Designing a minibinder against GlpE, one mutation at a time

The target is the thiosulfate sulfurtransferase GlpE from Clostridia.

Target sequence: MFQIETISAKMLDYYVERSDAVIIDLRDPAAYRRGHVRNAVNIPYRELEEYLEKKQDQKYHFPKDKLLIFYCDRGGASMQAARSLARQGCRTRSVIGGFAAYRGRNLVRG

Starting binder sequence: NLDEEDEEILEEMADQIEELLEKFLDERENNDEEDDELVIRVAFEKEYASPFESLLKSRLKRFSEEDGVEISVEIKNEDGQNWITIKAKQ

Here is the predicted structure of the unmutated complex.
């Protein structure tokens, strides 16, 4: 049995202020700078993918005691990232519809 | 009542769920030892519960009729949050 946990983009606002969750924006840095969910950490999907394949660089640390919430532009990459990190023992969720569906109060730039 | 933006959000969510199911079926065709069941859990706003369940049952009907996949859709509240659970088994 394989299980995928997801959230709607609207639910992102519930997690922005939570200390037990990390929001990860998988889009490229230019898209992130043009607008992203407040407190989201930018980890471009290509860099994450390289990190997962090589594991030699130890460039990223993904805590296992927090919920990792991944979003991308429309949802495909975030689902793959969430699956990959869950296989490593992390608690993960993907945002259905991605940043394109986000209409919340925590939109910021920079 | 849901407005037009809410309906678009629900349609996009349904599209993504259908894509997950299609990928699950494709992966099984390429590997006989893959899992027999896919479980998708979606946390959503409670206003969406009934319209989303109705939309999913309608959109996923083709998988049971055309691909012989057992589909169930259930809504539960867990820890103050609404979840819709889709189970697909071949």
């Amino acid at each position: 049995m394989f299980q995928i946990e997801t959230i709607s983009a609207k639910m992102l606002d519930y997690y922005v202020e939570r200390s037990d969750a990390v929001i990860i924006d998988l889009r490229d840095p230019a898209a992130y700078r043009r607008g992203h969910v407040r407190n989201a950490v930018n980890i471009p999907y290509r860099e994450l993918e390289e990190y997962l394949e090589k594991k030699q660089d130890q460039k990223y640390h993904f805590p296992k005691d927090k919920l990792l919430i991944f979003y991308c532009d429309r949802g495909g990459a975030s689902m793959q990232a969430a699956r990959s990190l869950a296989r490593q023992g992390c608690r993960t969720r993907s945002v259905i519809g991605g940043f394109a569906a986000y209409r919340g109060r925590n939109l910021v730039r920079g | 009542n849901l407005d037009e933006e809410d309906e678009e959000i629900l349609e996009e969510m349904a599209d993504q769920i259908e894509e997950l199911l299609e990928k699950f079926l494709d992966e099984r065709e390429n590997n006989d030892e893959e899992d027999d069941e896919l479980v998708i859990r979606v946390a959503f706003e409670k206003e969406y519960a009934s319209p989303f369940e109705s939309l999913l049952k309608s959109r996923l009907k083709r998988f049971s009729e055309e691909d012989g996949v057992e589909i169930s859709v259930e809504i539960k509240n867990e820890d103050g949050q609404n979840w819709i659970t889709i189970k697909a088994k071949q």

Every structure and every effect on binding described here comes from computed models of the complex, and none has been measured.

What does M13W, a bulkier side chain in the binder's first helix, do to the starting design?

Result: Predicted affinity is essentially unchanged. Tryptophan rests against target S8 and I96 just as methionine does, while binder Q81 picks up a contact with target M11. The parent sequence, meaning the best design so far, stays as it is.

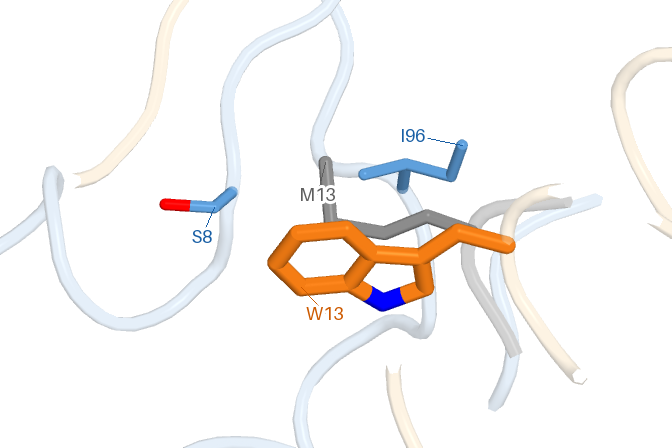
M13W is shown with the old side chain in gray, the new one in orange, and target S8 and I96 in blue. Only one of the repeated predictions is pictured each time, with dashes for its possible hydrogen bonds; the text counts only contacts that most of the models share.

How does E27R, a charge reversal further along that helix, fare?

Result: The design ranks level with the parent sequence, and the mutation is dropped. A salt bridge to target R83 gives way to neighboring positive charges, and the hydrogen bonds from binder K23 to target Q80 and binder E45 to target S8 disappear. The contacts do not explain why this is tolerated.

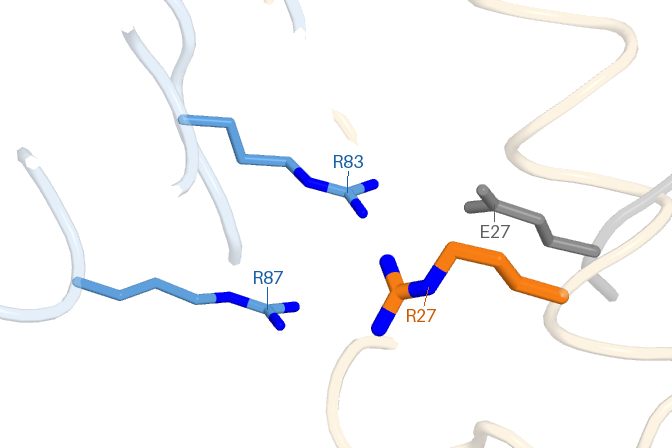
E27R is shown beside target R83 and R87.

What if L38N puts a polar residue in the binder's first strand?

Result: The predicted effect is neutral, so leucine stays. It lies against target F2, which asparagine only grazes, and binder K23 loses its hydrogen bond to target Q80. Neither contact seems decisive.

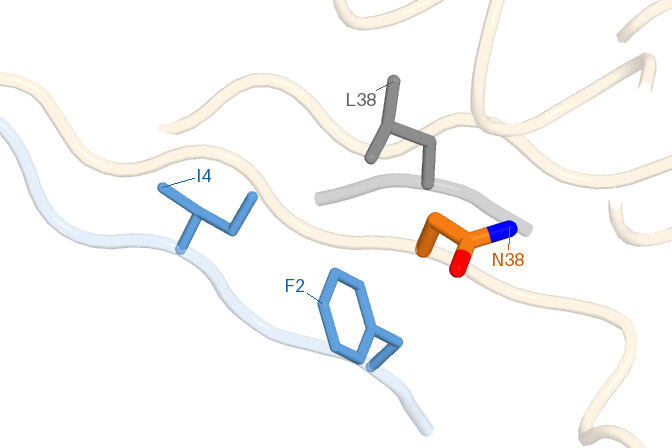
L38N appears with target F2 and I4.

Does it matter if A43L enlarges a side chain in the same strand?

Result: Predicted affinity increases, and A43L enters the parent sequence. Leucine keeps alanine's backbone hydrogen bonds to target T6 and S8 and its contact with I7, but also reaches M11 and Y15. Covering this hydrophobic patch probably accounts for the gain. The rest of the interface shifts too: among other changes, binder Q16 bonds to the backbone of target G97, and binder I17 meets target I96 as binder V42 leaves it.

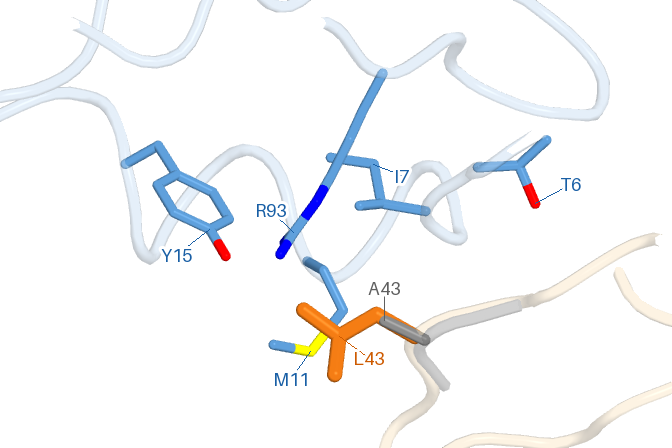
A43L is shown among target T6, I7, M11, Y15 and R93.

What comes of E12T, which removes a charge from the first helix?

Result: This design is expected to be a stronger binder and becomes the parent sequence. Glutamate has no consistent partner, whereas threonine brushes target G97 and A101, and binder D35 gains a contact with target F2. A small, neutral residue may suit this uncharged spot, though such light contacts leave the cause uncertain.

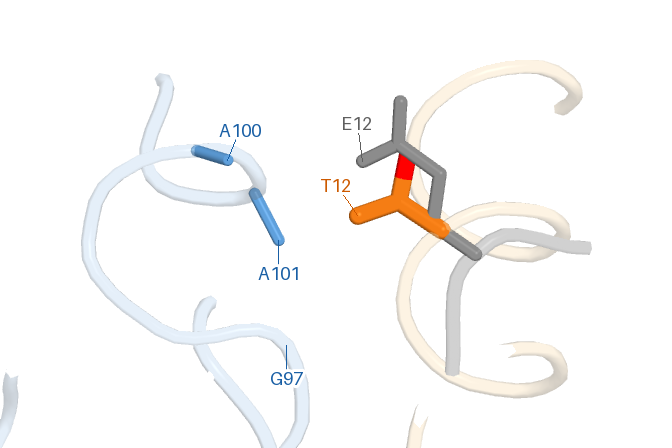
E12T appears near target G97, A100 and A101.

What happens when F44I trades a ring for a branched side chain in the loop after the first strand?

Result: The design ranks far better, and F44I is carried forward. Phenylalanine sits against target S8, while isoleucine only skims S8 and M11, so direct contacts do not explain the gain. Isoleucine may fit the binder's own structure better.

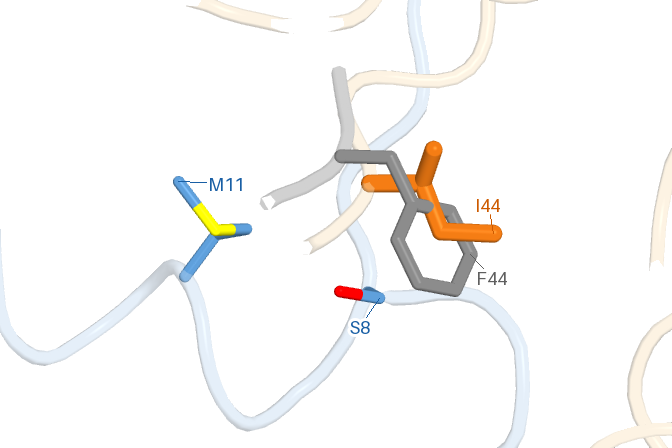
F44I is shown with target S8 and M11.

How does the first strand respond to the charge reversal E37R?

Result: Predicted affinity holds steady, and the parent sequence is retained. Both residues touch target M1 and form a backbone hydrogen bond with target F2, a bond that needs no particular side chain.

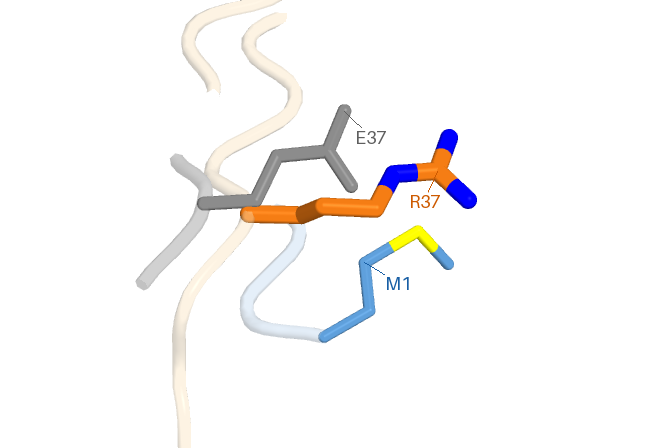
E37R appears next to target M1.

And what of R41K, which keeps a positive charge in that strand?

Result: The ranking hardly moves, so arginine remains. Lysine gives up the salt bridge to target E5 and the contact with Q3 but preserves the backbone hydrogen bonds to I4 and T6. The strand pairing appears to matter more than the side chain.

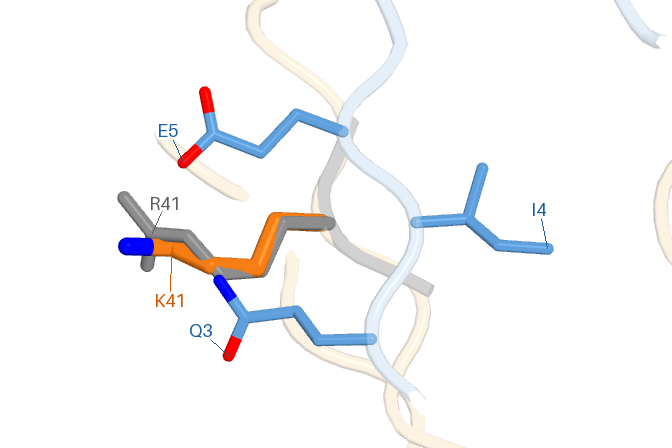
R41K is shown with target Q3, I4 and E5.

What does Q81L, a hydrophobic replacement in the binder's third strand, bring?

Result: No clear change in affinity is predicted, and the mutation is set aside. Glutamine's faint contacts with target M11, Y14 and Y15 become a firmer one with Y14 alone, apparently too little to matter.

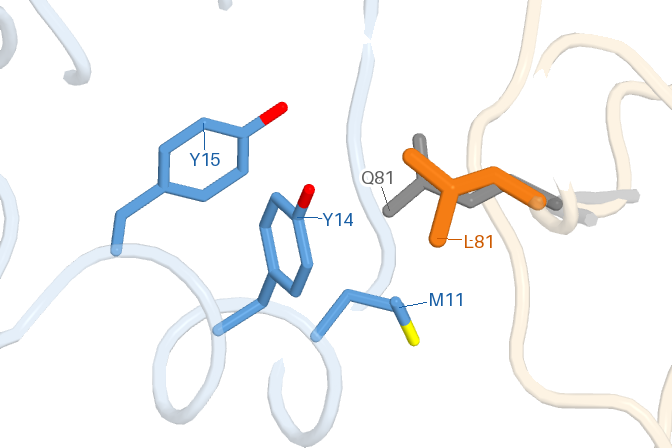
Q81L appears beside target M11, Y14 and Y15.

What if I44S makes the loop residue small and polar?

Result: The predicted effect is strongly negative, so isoleucine stays. Serine has the same glancing contacts with target S8 and M11, but binder I9 leaves target A101, and binder E5 switches its salt bridge from target R103 to K10. Hydrophobic bulk at binder position 44 may help position the first helix.

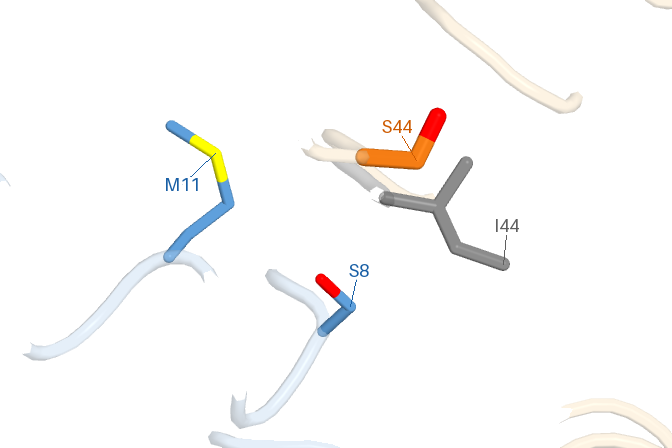
I44S is shown near target S8 and M11.

Does E8R, a charge reversal early in the first helix, make a difference?

Result: This step ranks alongside the parent sequence and is not kept. Neither side chain has a lasting contact with the target. New contacts elsewhere, from binder I9 to target R103 and binder D35 to the backbone of target M1, bring no evident benefit.

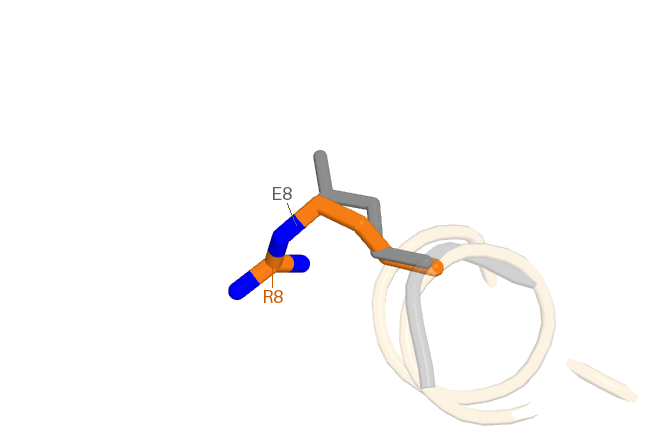
E8R is shown with no target residue close enough to be drawn.

What follows when R41E makes the first strand more acidic?

Result: Predicted affinity is much the same, and arginine is retained. Glutamate puts a like charge near target E5 in place of the salt bridge, and binder E27 loses its bridge to target R83. A new hydrogen bond to target Q3 may compensate, but the intact backbone pairing with I4 and T6 would explain both this result and R41K.

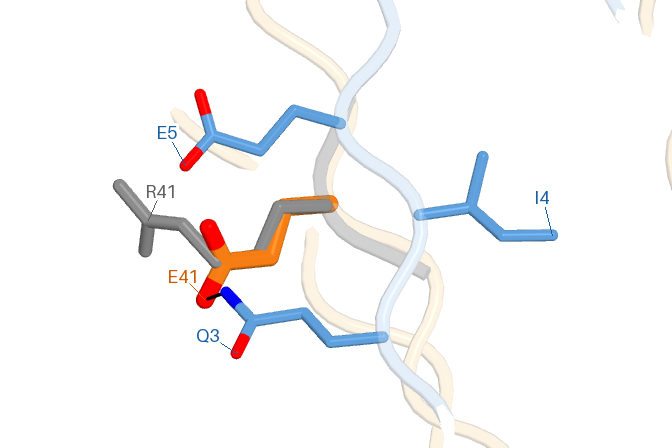
R41E appears with target Q3, I4 and E5.

How does a large aromatic side chain, E37W, do in the first strand?

Result: The design is expected to bind about as well as the parent sequence, which stands. Despite its size, tryptophan simply repeats glutamate's contact with target M1 and backbone bond to F2.

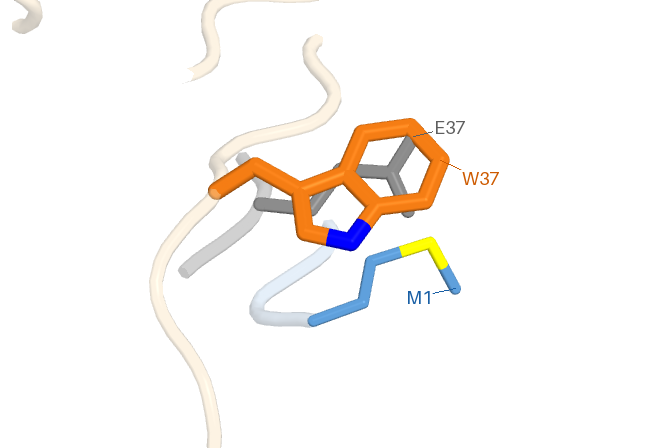
E37W is shown beside target M1.

What is the effect of I40V, which trims a side chain in that strand?

Result: The predicted effect is negligible, and isoleucine is kept. Either residue makes only marginal contact with target I4 and T6, so there seems to be little interface to lose.

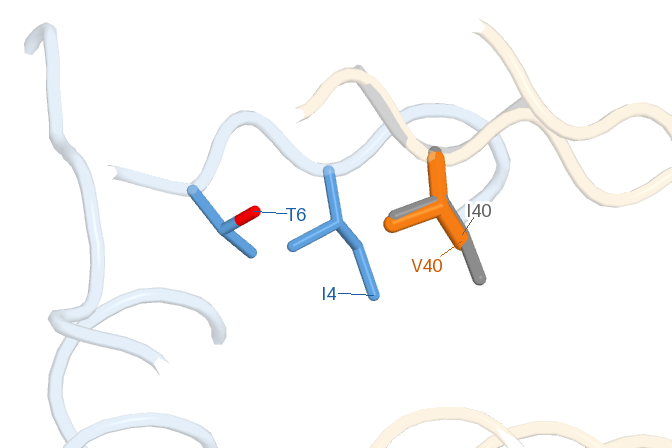
I40V appears near target I4 and T6.

What happens when E45L swaps a charge for a hydrophobic group in the loop after that strand?

Result: Predicted affinity decreases sharply, and the mutation is discarded. Leucine keeps the contact with target K10 and adds M11 and Y14, but its side chain cannot make glutamate's hydrogen bond to S8. Binder I9 also parts from target A101, and binder E27 from target R83. The new contacts, including a salt bridge from binder D6 to target K10, apparently cannot replace a polar anchor.

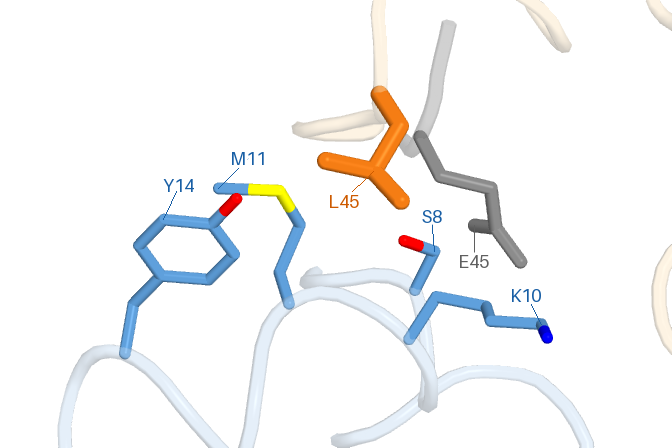
E45L is shown among target S8, K10, M11 and Y14.

How does I44Y, an aromatic ring with a hydroxyl, do in the same loop?

Result: It ranks far worse, leaving isoleucine in place. Tyrosine leans on target S8 as phenylalanine does, while binder L43 loses target Y15 and binder I9 loses target A101. With serine and both rings trailing isoleucine, this position seems to need a medium-sized aliphatic side chain.

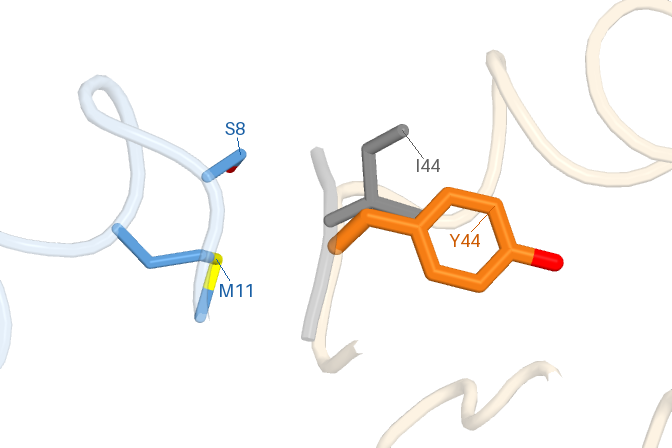
I44Y appears with target S8 and M11.

And what does tyrosine do in the first strand, as E37Y?

Result: Predicted affinity neither rises nor falls appreciably, so glutamate stays. The contact with target M1 and backbone bond to F2 persist, as they do with arginine and tryptophan, suggesting that this position works mainly through its backbone.

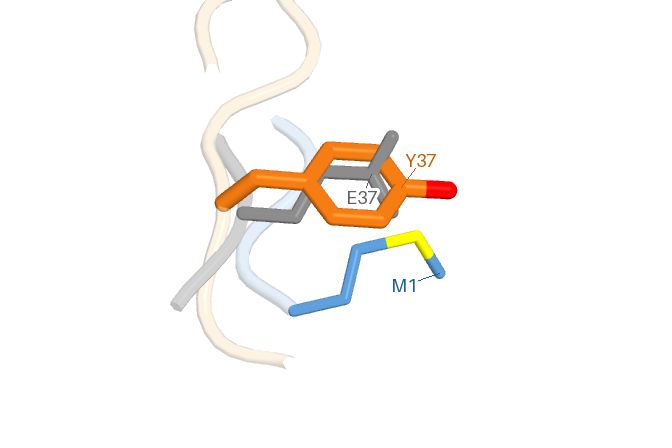
E37Y is shown next to target M1.

What about D3T, in the loop at the binder's N-terminus?

Result: The ranking is effectively a tie, and the parent sequence is unchanged. Aspartate only just reaches target R103 and threonine has no regular partner, so little is given up.

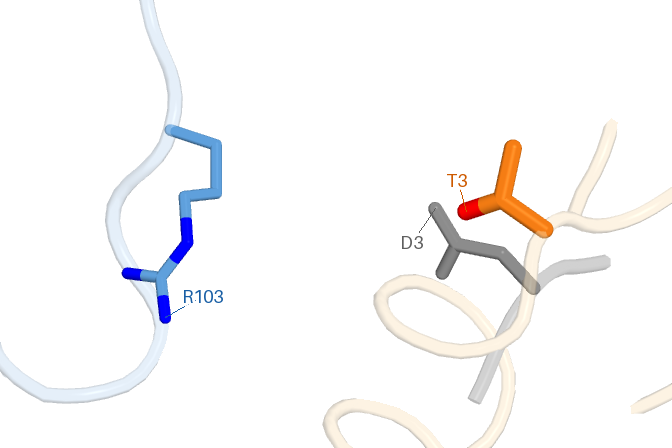
D3T appears with target R103.

What does I9M, a longer and more flexible side chain in the first helix, do?

Result: The design is expected to be a much weaker binder, and isoleucine is retained. Methionine settles against target K10 instead of A101, while binder D6 forms a salt bridge with K10 and binder E45 engages target M11. The A101 contact also vanishes with I44S, E45L and I44Y, so it may mark a well-seated helix, although no step isolates it as the cause.

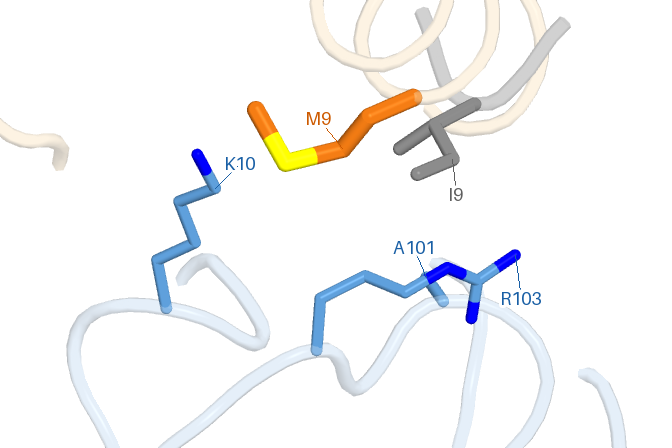
I9M is shown with target K10, A101 and R103.

The best design overall is E12T+A43L+F44I. It ranks far better than the starting design, and its interface is predicted with confidence.

Final binder sequence: NLDEEDEEILETMADQIEELLEKFLDERENNDEEDDELVIRVLIEKEYASPFESLLKSRLKRFSEEDGVEISVEIKNEDGQNWITIKAKQ

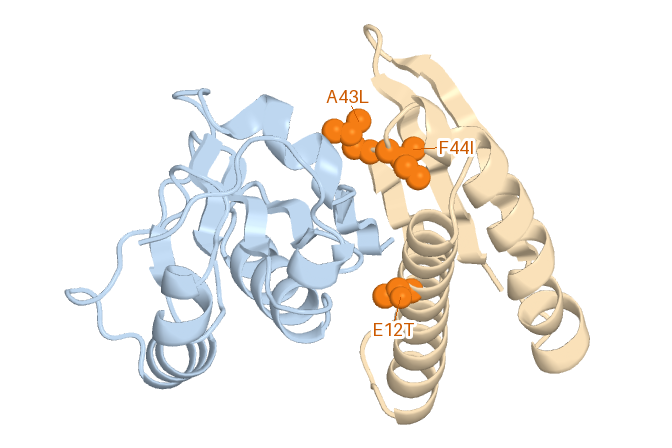
The whole final complex is shown with the target in pale blue, the binder in pale orange, and the side chains that differ from the start as orange spheres.

Against this target, the predictions favor a binder strand whose positions 37, 39, 41 and 43 pair backbone to backbone with target F2, I4, T6 and S8. Binder positions 37 and 41 tolerate either charge, while 43 benefits from a hydrophobic side chain long enough to reach target M11 and Y15. In the following loop, the models prefer isoleucine at 44 and a glutamate at 45 that hydrogen bonds to target S8.

Along the binder's first helix, they favor I9 against target A101 and threonine over glutamate at 12. Binder M13 and I17 cover target I96, and binder L20 meets target M79. Binder Q16 bonds to the backbone of target R74 and G97, and binder E5 and D6 pair with target R103. Of these supporting positions, only 13 is tested here.

The predictions argue against serine or an aromatic ring at binder position 44, leucine at 45 and methionine at 9, even where those residues make new contacts with the target.